The target is the malonate decarboxylase acyl carrier protein from Neisseria sp. 3986; the sequence may cover only one domain of it.

Target sequence: MERFSFSMPAAGTARRHAAAGCVASGDLEILLEPAAGGCLHITVMSSVNGGRARWRALFERALSDRAVPAGRVEIHDFGATPGVVRLRLAQIFTEAGV

Starting design, an antibody Fv with each chain numbered sequentially from 1: VH: DVQLQESGPGLVKPSQSLSLTCTVTGYSIARLRNWNWIRQFPGNELEWMGYIYDDTYIVYNPSLKSRISITRDTSKNQFFLQLNPVTTEDTATYYCARVSSVDADLDYWGQGTLVTVSA VL: DIKMTQSPSLMSASPGEKVTMTCSASSSVTFIYWYQQKPRSSPKPWIYLTSELASGVPARFSGSGSGTSYSLTISSMEAEDAATYYCQQDDDHPYTFGAGTKLEIK

The two are predicted to dock like this:
Amino acid sequence: MERFSFSMPAAGTARRHAAAGCVASGDLEILLEPAAGGCLHITVMSSVNGGRARWRALFERALSDRAVPAGRVEIHDFGATPGVVRLRLAQIFTEAGV
Amino acid sequence: DVQLQESGPGLVKPSQSLSLTCTVTGYSIARLRNWNWIRQFPGNELEWMGYIYDDTYIVYNPSLKSRISITRDTSKNQFFLQLNPVTTEDTATYYCARVSSVDADLDYWGQGTLVTVSA
Amino acid sequence: DIKMTQSPSLMSASPGEKVTMTCSASSSVTFIYWYQQKPRSSPKPWIYLTSELASGVPARFSGSGSGTSYSLTISSMEAEDAATYYCQQDDDHPYTFGAGTKLEIK
């Protein structure tokens, strides 16, 4: 299992704790906690080898042009495709009130 | 290639206003990032002064209280620092810096500009 | 404010020596960042997210730690590593830096 960390500039803070996704092959589970500090801190634990650079590129493409809330995100990945990751990220931010 | 460059007067009198410009080339400041001002005192201590994320979200170091203002002009691709009033304790090298989009390190810094506050 | 305390403030090392410097936070932080600064130059990103090396940083550097206690290690000192190293937190505003560790070559 691989573990990677990222941090992104953010505006404001998530309004509430949130969870999205599920523990299943080809999916992922996301947990979000609000936090101060102006950044979204992301930790990924993946059951699939792919290296940090692949996750970095995914977050760059998915999140760099939208506002994200300050907080801590934990992702447990079970082989999600980029499309599933984008979907679950959108769900978690909506659930968190952003 | 992204470059940041500070400009402004190198000498300011106490009780007056310090105004600096950071000119950015190779990247649009309208993209959602933390555009920072950081200063380094003569004893080499670094102080984060604040950043602008966009026109509605700007964060200042509380130690600078109401003396600081950070603004931007996206049409000129510049962002600005105003510190008013200044004292001799504000003598420092002033840097502008960008935060990385997915690693949050201060990945590009200007070369720095020395501002001396003296009578 | 989260205070970042670096130790030692000044150290020397001979070529080939292992170097370790520390950074303590006054309260728990998620990640820290290290910057290298040489005279007459701006700080450069060196280690981000506690343990990730910035582009171009030699593999002899490493970062580690968690909570309130962090370190930067050079496995084998080289002359070019002589510089001042600053740690920084971004867990809460204001963002704060340590006072720096100046590393000299013997």

Every structure and every outcome below is a prediction model's reading of the interface, not a laboratory measurement.

## Trial 1: heavy 102 and 103, light 95

This trial looks at heavy Val102Ser, heavy Asp103Tyr and light Tyr95Phe together. Predicted call: binding is greatly reduced, so the starting design remains the best design so far. In CDR-H3, Val102 rests against the target's Met8, Arg56, Phe59 and Glu60; Ser102 keeps only Arg56 and adds a hydrogen bond to Glu60. Asp103 forms salt bridges with Arg52 and Arg56, and Tyr103 merely lies against Arg56. Light Tyr95, in CDR-L3, trades a hydrogen bond to the Gly37 backbone for contact with Gly38. The likeliest reason is lost charge pairing, since tyrosine cannot answer two arginines, but the three mutations are not separated.

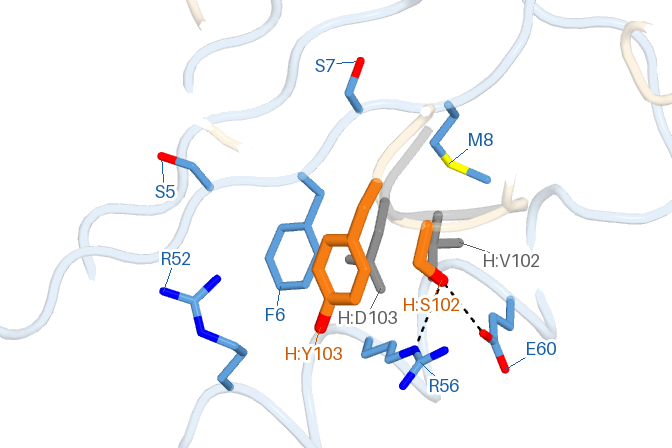
Heavy Val102Ser and Asp103Tyr near target Arg52, Arg56 and Glu60, with the old side chains in gray, the new ones in orange and the target's residues in blue. Throughout, dashed lines are the polar contacts of just the one model drawn; the text follows the consensus of the predictions, so the two can differ.

## Trial 2: heavy 101 and 103, light 33

What the heavy Ser101Thr, heavy Asp103Glu and light Tyr33Trp mutant does to predicted binding, relative to the best design so far, is essentially nothing. The starting design still stands. In CDR-H3, Ser101 gives up its hydrogen bond to the target's Glu60, and Thr101 touches Ser64 instead. Glu103 keeps both salt bridges, to Arg52 and Arg56. In CDR-L1, Trp33 settles against Ser7, which Tyr33 only grazes. Glutamate carries the same negative charge as aspartate, which probably explains why the arginine pairing survives.

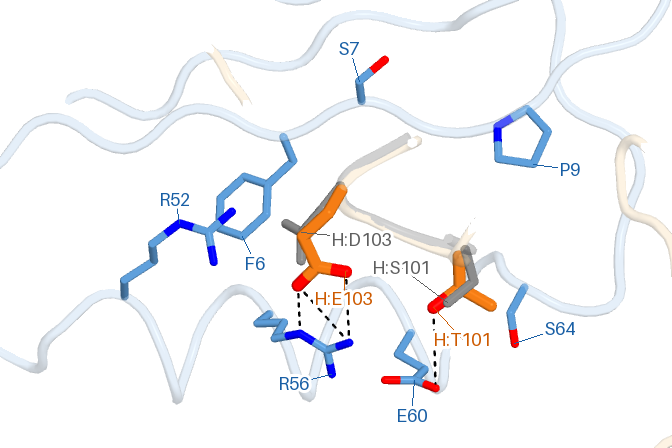
Heavy Asp103Glu and Ser101Thr near target Arg52, Arg56, Glu60 and Ser64.

## Trial 3: heavy 34, 100 and 101

For the heavy Asn34His, Ser100Ala and Ser101Met mutant, the predicted binding affinity improves. It becomes the best design so far, and all three mutations carry forward. In CDR-H1, Asn34 only brushes the target's Pro9 and Gly38; His34 sits firmly against both and hydrogen-bonds to the backbones of Ala10 and Gly38. In CDR-H3, Met101 swaps the serine's hydrogen bond to Glu60 for contact with Met8 and Ser64, while residue 100 has only slight contact before and after. Val102 gains Phe6 but loses Met8 and Phe59, and heavy Tyr53 loses Pro9. Larger side chains at 34 and 101 plausibly fill the interface better, though the trial cannot say which mutation matters most.

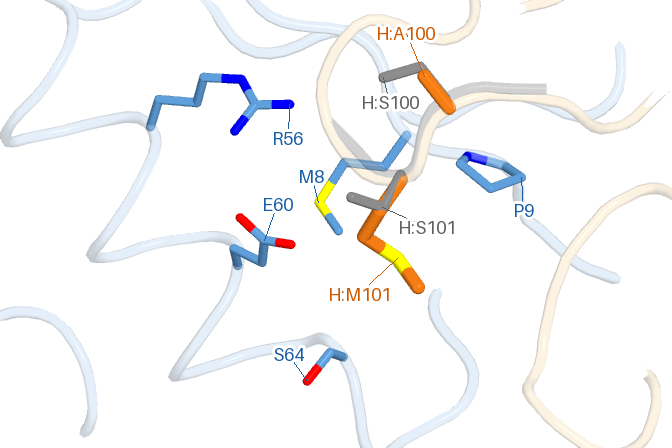
Heavy Ser101Met and Ser100Ala near target Met8, Pro9, Glu60 and Ser64.

## Trial 4: heavy 99

Here heavy Val99Leu is examined by itself. Binding to the target is predicted to be enhanced by it, and Leu99 joins the best design so far. This CDR-H3 residue touches the target's Pro9 both before and after, so the direct contact is the same in kind. The neighbors shift: heavy Leu32 reaches Asp65, Met101 reaches Glu60 and Val102 regains Met8, while His34 loses Gly38 and Tyr53 loses Ala10. Leucine's slightly larger greasy side chain may simply suit proline better.

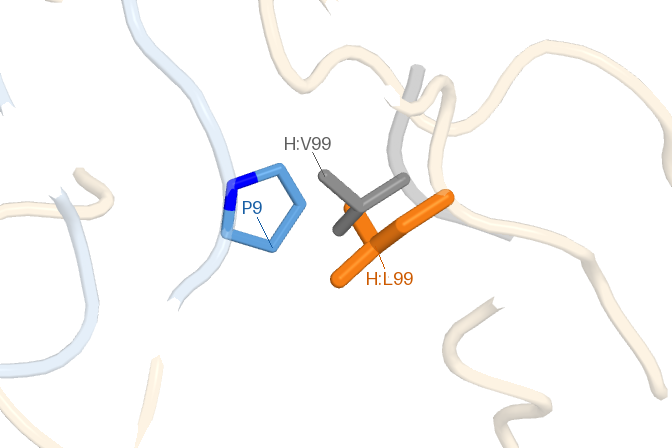
Heavy Val99Leu beside target Pro9.

## Trial 5: light 31

In the light Phe31Tyr mutant, the binder's predicted hold on the target is about unchanged, and Phe31 stays in the best design so far. The residue sits in CDR-L1, where the phenylalanine lies against the target's Ser5 and His41. Tyr31 keeps both contacts and adds a hydrogen bond to Ser5. The new bond may be offset by the cost of taking a hydroxyl group away from water.

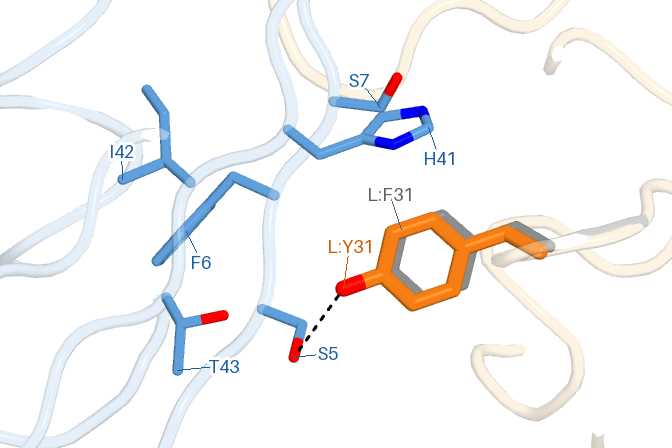
Light Phe31Tyr near target Ser5 and His41.

## Trial 6: heavy 53

The predicted binding call for heavy Tyr53Arg against the target is a large loss, so Tyr53 is kept. In CDR-H2, the tyrosine rests on the target's Ala11 and Ala67; Arg53 keeps Ala11 only. Elsewhere, heavy Arg33 gains a salt bridge with Glu60 and Ala104 gains Met8, while Met101 loses Glu60. Only one residue changes, so the loss belongs to this mutation. A charged, flexible chain is probably a poorer partner than an aromatic ring for small nonpolar alanines.

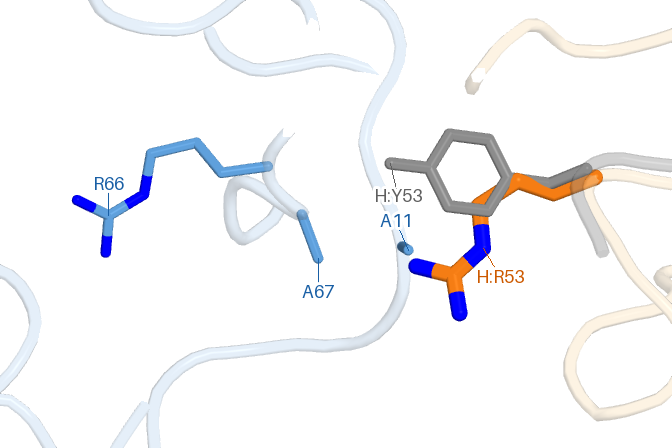
Heavy Tyr53Arg near target Ala11, Arg66 and Ala67.

## Trial 7: heavy 34 and 102, light 95

This trial looks at heavy His34Tyr, heavy Val102Phe and light Tyr95Leu. Predicted call: binding is greatly reduced, and the best design so far is unchanged. Tyr34 actually gains contacts, touching the target's Pro9, Ala10 and Ala11 and hydrogen-bonding to their backbones. Phe102 adds Leu63 but gives up Phe6 and Arg56. Around it, Met101 loses Glu60 and Ser64, and heavy Ala104 loses its backbone pairing with Ser7. Light Leu95 has no steady contact, where Tyr95 had slight ones. One reading is that the bulkier ring at 102 disturbs the rest of CDR-H3, but the mutations arrive together.

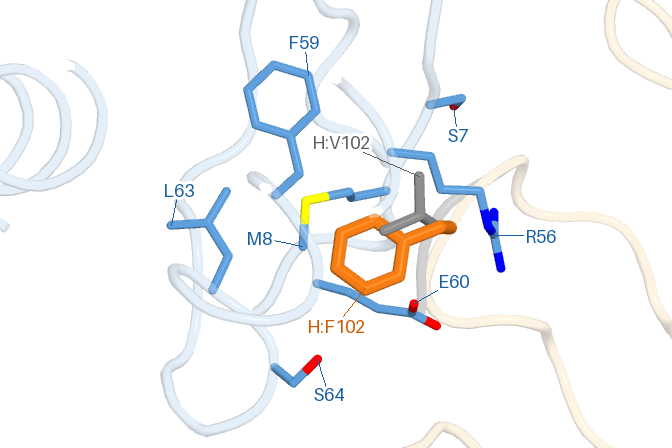
Heavy Val102Phe near target Met8, Phe59, Glu60 and Leu63.

## Trial 8: heavy 34 and 51, light 90

What the heavy His34Ile, heavy Tyr51Trp and light Asp90Tyr mutant does to predicted binding, relative to the best design so far, is reduce it. None of the three is kept. Ile34 still touches the target's Pro9 but loses the histidine's hydrogen bond to the Ala10 backbone. In CDR-H2, Trp51 gains Ala10 and Ala11. In CDR-L3, Asp90 hydrogen-bonds to Ser7 and touches Cys39; Tyr90 only grazes Gly38 and Cys39. Two polar contacts vanish, which may outweigh the tryptophan's gains, though no single mutation can be blamed.

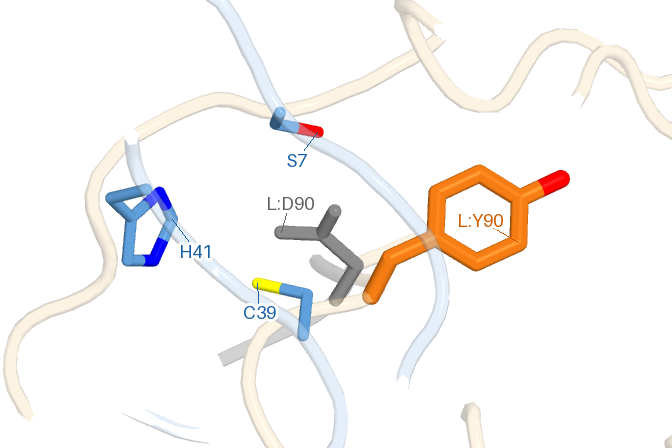
Light Asp90Tyr near target Ser7, Cys39 and His41.

## Trial 9: heavy 32, 57 and 104

For the heavy Leu32Met, Tyr57Trp and Ala104Phe mutant, the predicted binding affinity declines, and the best design so far holds its place. In CDR-H1, Met32 keeps the target's Asp65 and Arg66 and adds Ser64. In CDR-H2, Trp57 keeps Ala11, adds Gly12 and hydrogen-bonds to the Ala10 backbone. In CDR-H3, Phe104 keeps Pro9 but loses both the contact and the backbone pairing that Ala104 has with Ser7. That loss is the only one recorded among the three, so the size of Phe104 is a reasonable suspect, not a proven one.

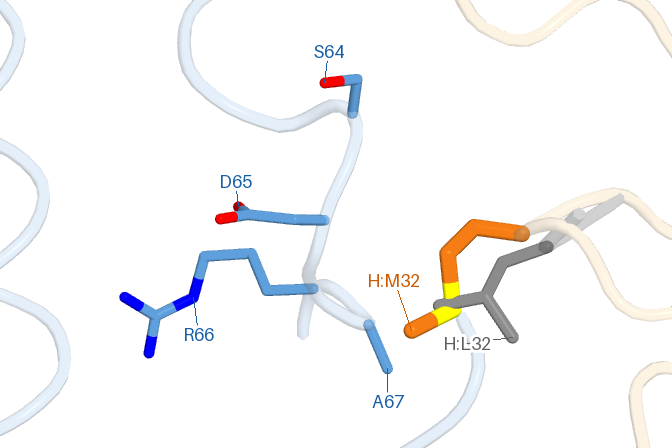
Heavy Leu32Met near target Ser64, Asp65 and Arg66.

## Trial 10: heavy 51 and 57, light 33

Here heavy Tyr51Phe, heavy Tyr57Gln and light Tyr33Met are examined. Binding to the target is predicted to be greatly diminished by them, so all three tyrosines stay. Gln57 only skims the target's Ala11 and Ala67, where Tyr57 sits firmly on Ala11. Phe51 loses a slight contact with Gly38, and light Met33 loses a slight one with Ser7. His34 also loses its hydrogen bond to the Ala10 backbone, although heavy Tyr53 gains one to the Arg66 backbone. Glutamine lacks tyrosine's aromatic surface, which may explain part of the loss.

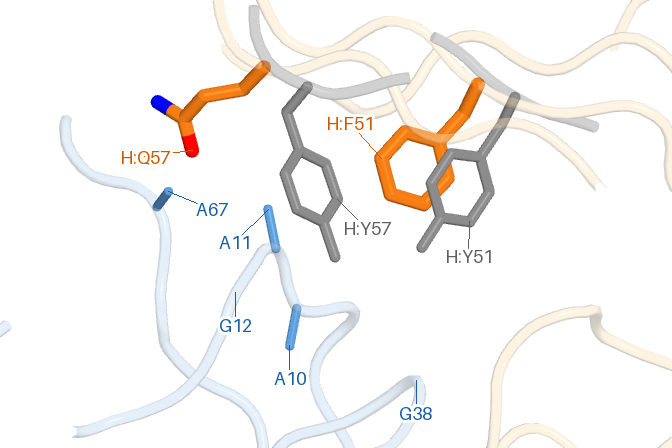
Heavy Tyr57Gln and Tyr51Phe near target Ala10, Ala11 and Gly38.

## Trial 11: heavy 101, light 90 and 93

In the heavy Met101Phe, light Asp90Asn and light His93Leu mutant, the binder's predicted hold on the target is stronger. This is the new best design so far, and all three mutations carry forward. Met101 touches the target's Glu60 and Ser64; Phe101 touches those plus Met8, Leu63 and Val68. Asn90 loses the aspartate's hydrogen bond to Ser7, and Leu93 keeps contact with Gly38. Heavy Arg33 gains a salt bridge with Glu60, while Val102 loses Phe6 and Met8. The aromatic ring among nonpolar target side chains is the likeliest source of the gain, but the light-chain mutations could contribute.

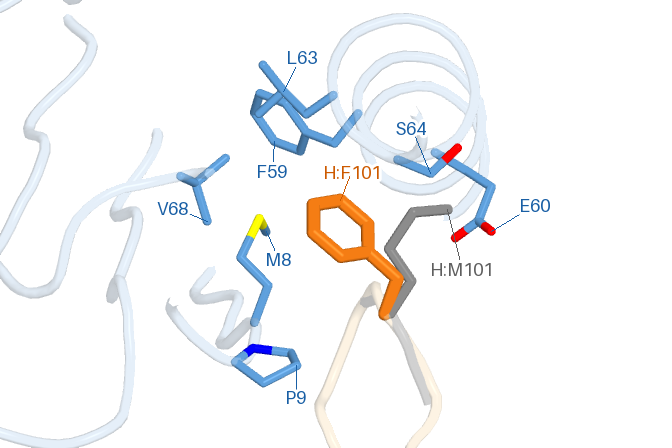
Heavy Met101Phe near target Met8, Leu63, Ser64 and Val68.

## Trial 12: heavy 99 and 101, light 90

The predicted binding call for heavy Leu99Ile, heavy Phe101Ser and light Asn90Asp against the target is a large loss. The best design so far keeps Leu99, Phe101 and Asn90. Ile99 still touches the target's Pro9. Ser101 abandons Met8, Leu63, Ser64 and Val68 for a single hydrogen bond to Glu60. Asp90 gains hydrogen bonds to Ser7 and His41, evidently without rescuing the mutant. Serine is too small to replace the phenylalanine's nonpolar contacts, which probably accounts for much of the drop.

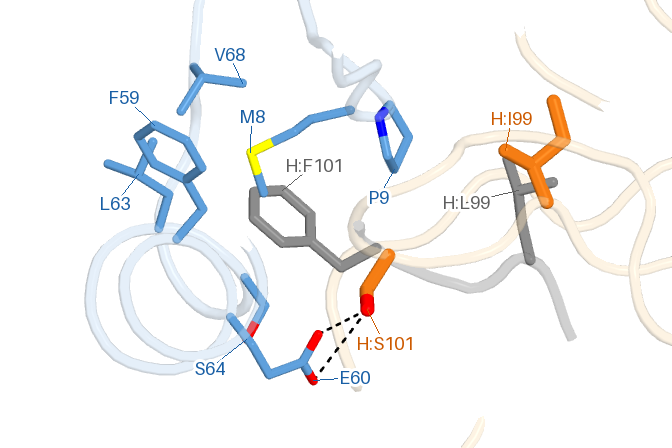
Heavy Phe101Ser and Leu99Ile near target Met8, Pro9, Leu63 and Val68.

## Trial 13: heavy 34

This trial looks at heavy His34Phe alone. Predicted call: it does about nothing to binding, and His34 stays. The phenylalanine keeps the target's Pro9 and adds contact with Ala10 and Ala11, but loses the histidine's hydrogen bond to the Ala10 backbone. Asp103 also loses a hydrogen bond to the Ser7 backbone. Extra nonpolar contact and lost polar contact may roughly cancel.

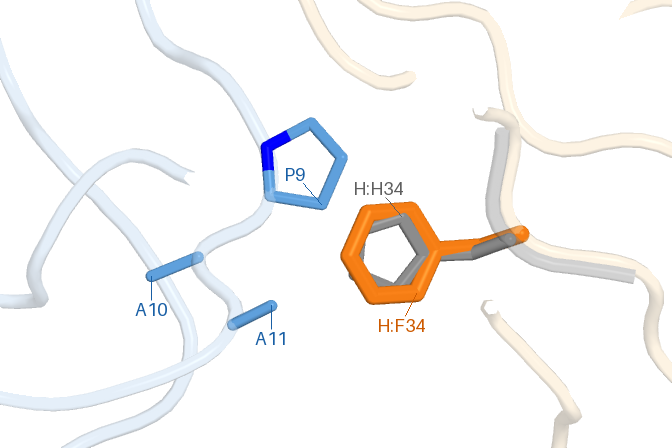
Heavy His34Phe near target Pro9, Ala10 and Ala11.

## Trial 14: light 30, 49 and 93

What the light Thr30Ile, Leu49Ile and Leu93Phe mutant does to predicted binding, relative to the best design so far, is essentially nothing, and none of the mutations is kept. In CDR-L1, Ile30 still touches the target's His41 but loses the threonine's hydrogen bond to Arg72, as isoleucine has no polar group to offer. In CDR-L2, residue 49 makes only slight contacts either way. In CDR-L3, Phe93 keeps Gly38 and adds Gly37.

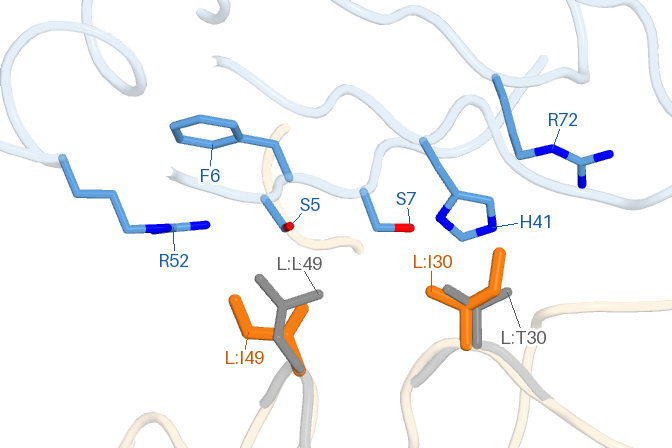
Light Leu49Ile and Thr30Ile near target Ser5, His41 and Arg72.

## Trial 15: heavy 57, 101 and 102

For the heavy Tyr57Ser, Phe101Ile and Val102Lys mutant, the predicted binding affinity declines sharply, and the best design so far stands. Ser57 loses the tyrosine's contact with the target's Ala11. Ile101 keeps Met8, Glu60 and Ser64 but misses Leu63 and Val68. Lys102 loses Phe59 and brings a positive charge close to Arg56, while Asp103 loses its salt bridge with Arg52. Repulsion between like charges is a plausible contributor, alongside the lost contacts.

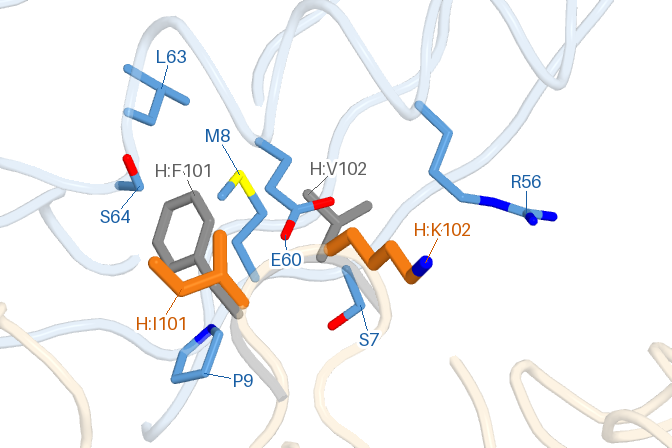
Heavy Phe101Ile and Val102Lys near target Met8, Arg56, Glu60 and Leu63.

The overall best is the mutant from trial 11, predicted to bind far better than the starting design. It carries heavy Asn34His, Val99Leu, Ser100Ala and Ser101Phe, with light Asp90Asn and His93Leu.

Final design, heavy and light chains: VH: DVQLQESGPGLVKPSQSLSLTCTVTGYSIARLRHWNWIRQFPGNELEWMGYIYDDTYIVYNPSLKSRISITRDTSKNQFFLQLNPVTTEDTATYYCARLAFVDADLDYWGQGTLVTVSA VL: DIKMTQSPSLMSASPGEKVTMTCSASSSVTFIYWYQQKPRSSPKPWIYLTSELASGVPARFSGSGSGTSYSLTISSMEAEDAATYYCQQNDDLPYTFGAGTKLEIK

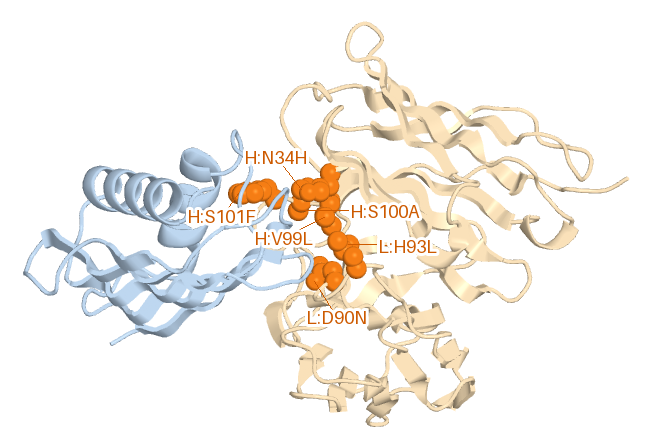
The whole final complex, with the target in pale blue, the binder in pale orange and the side chains that differ from the start as orange spheres.

## What this target wants from a binder

The predictions favor a heavy-chain-led interface. At heavy 101, they favor a large nonpolar side chain, best as phenylalanine, facing the target's Met8, Leu63 and Val68; serine and isoleucine there appear in losing mutants. At heavy 103, keep an acid for Arg52 and Arg56: glutamate is tolerated, while tyrosine appears in a large loss. At heavy 102, keep valine, since serine, phenylalanine and lysine all arrive in losing groups.

Two lessons come from single mutations: leucine beats valine at heavy 99, against Pro9, and tyrosine far outperforms arginine at heavy 53, near Ala11 and Ala67. Heavy 34 accepts histidine or phenylalanine about equally. Tyrosine looks safest at heavy 57, though its replacements were never tested alone.

The light chain seems more forgiving. Position 31 takes phenylalanine or tyrosine, and 93 takes leucine or phenylalanine. Position 90 remains unresolved, because its mutations always came with others. Above all, avoid adding positive charge near Arg56, and do not judge a mutation by its number of new contacts: several mutants gain some and are still predicted to bind worse.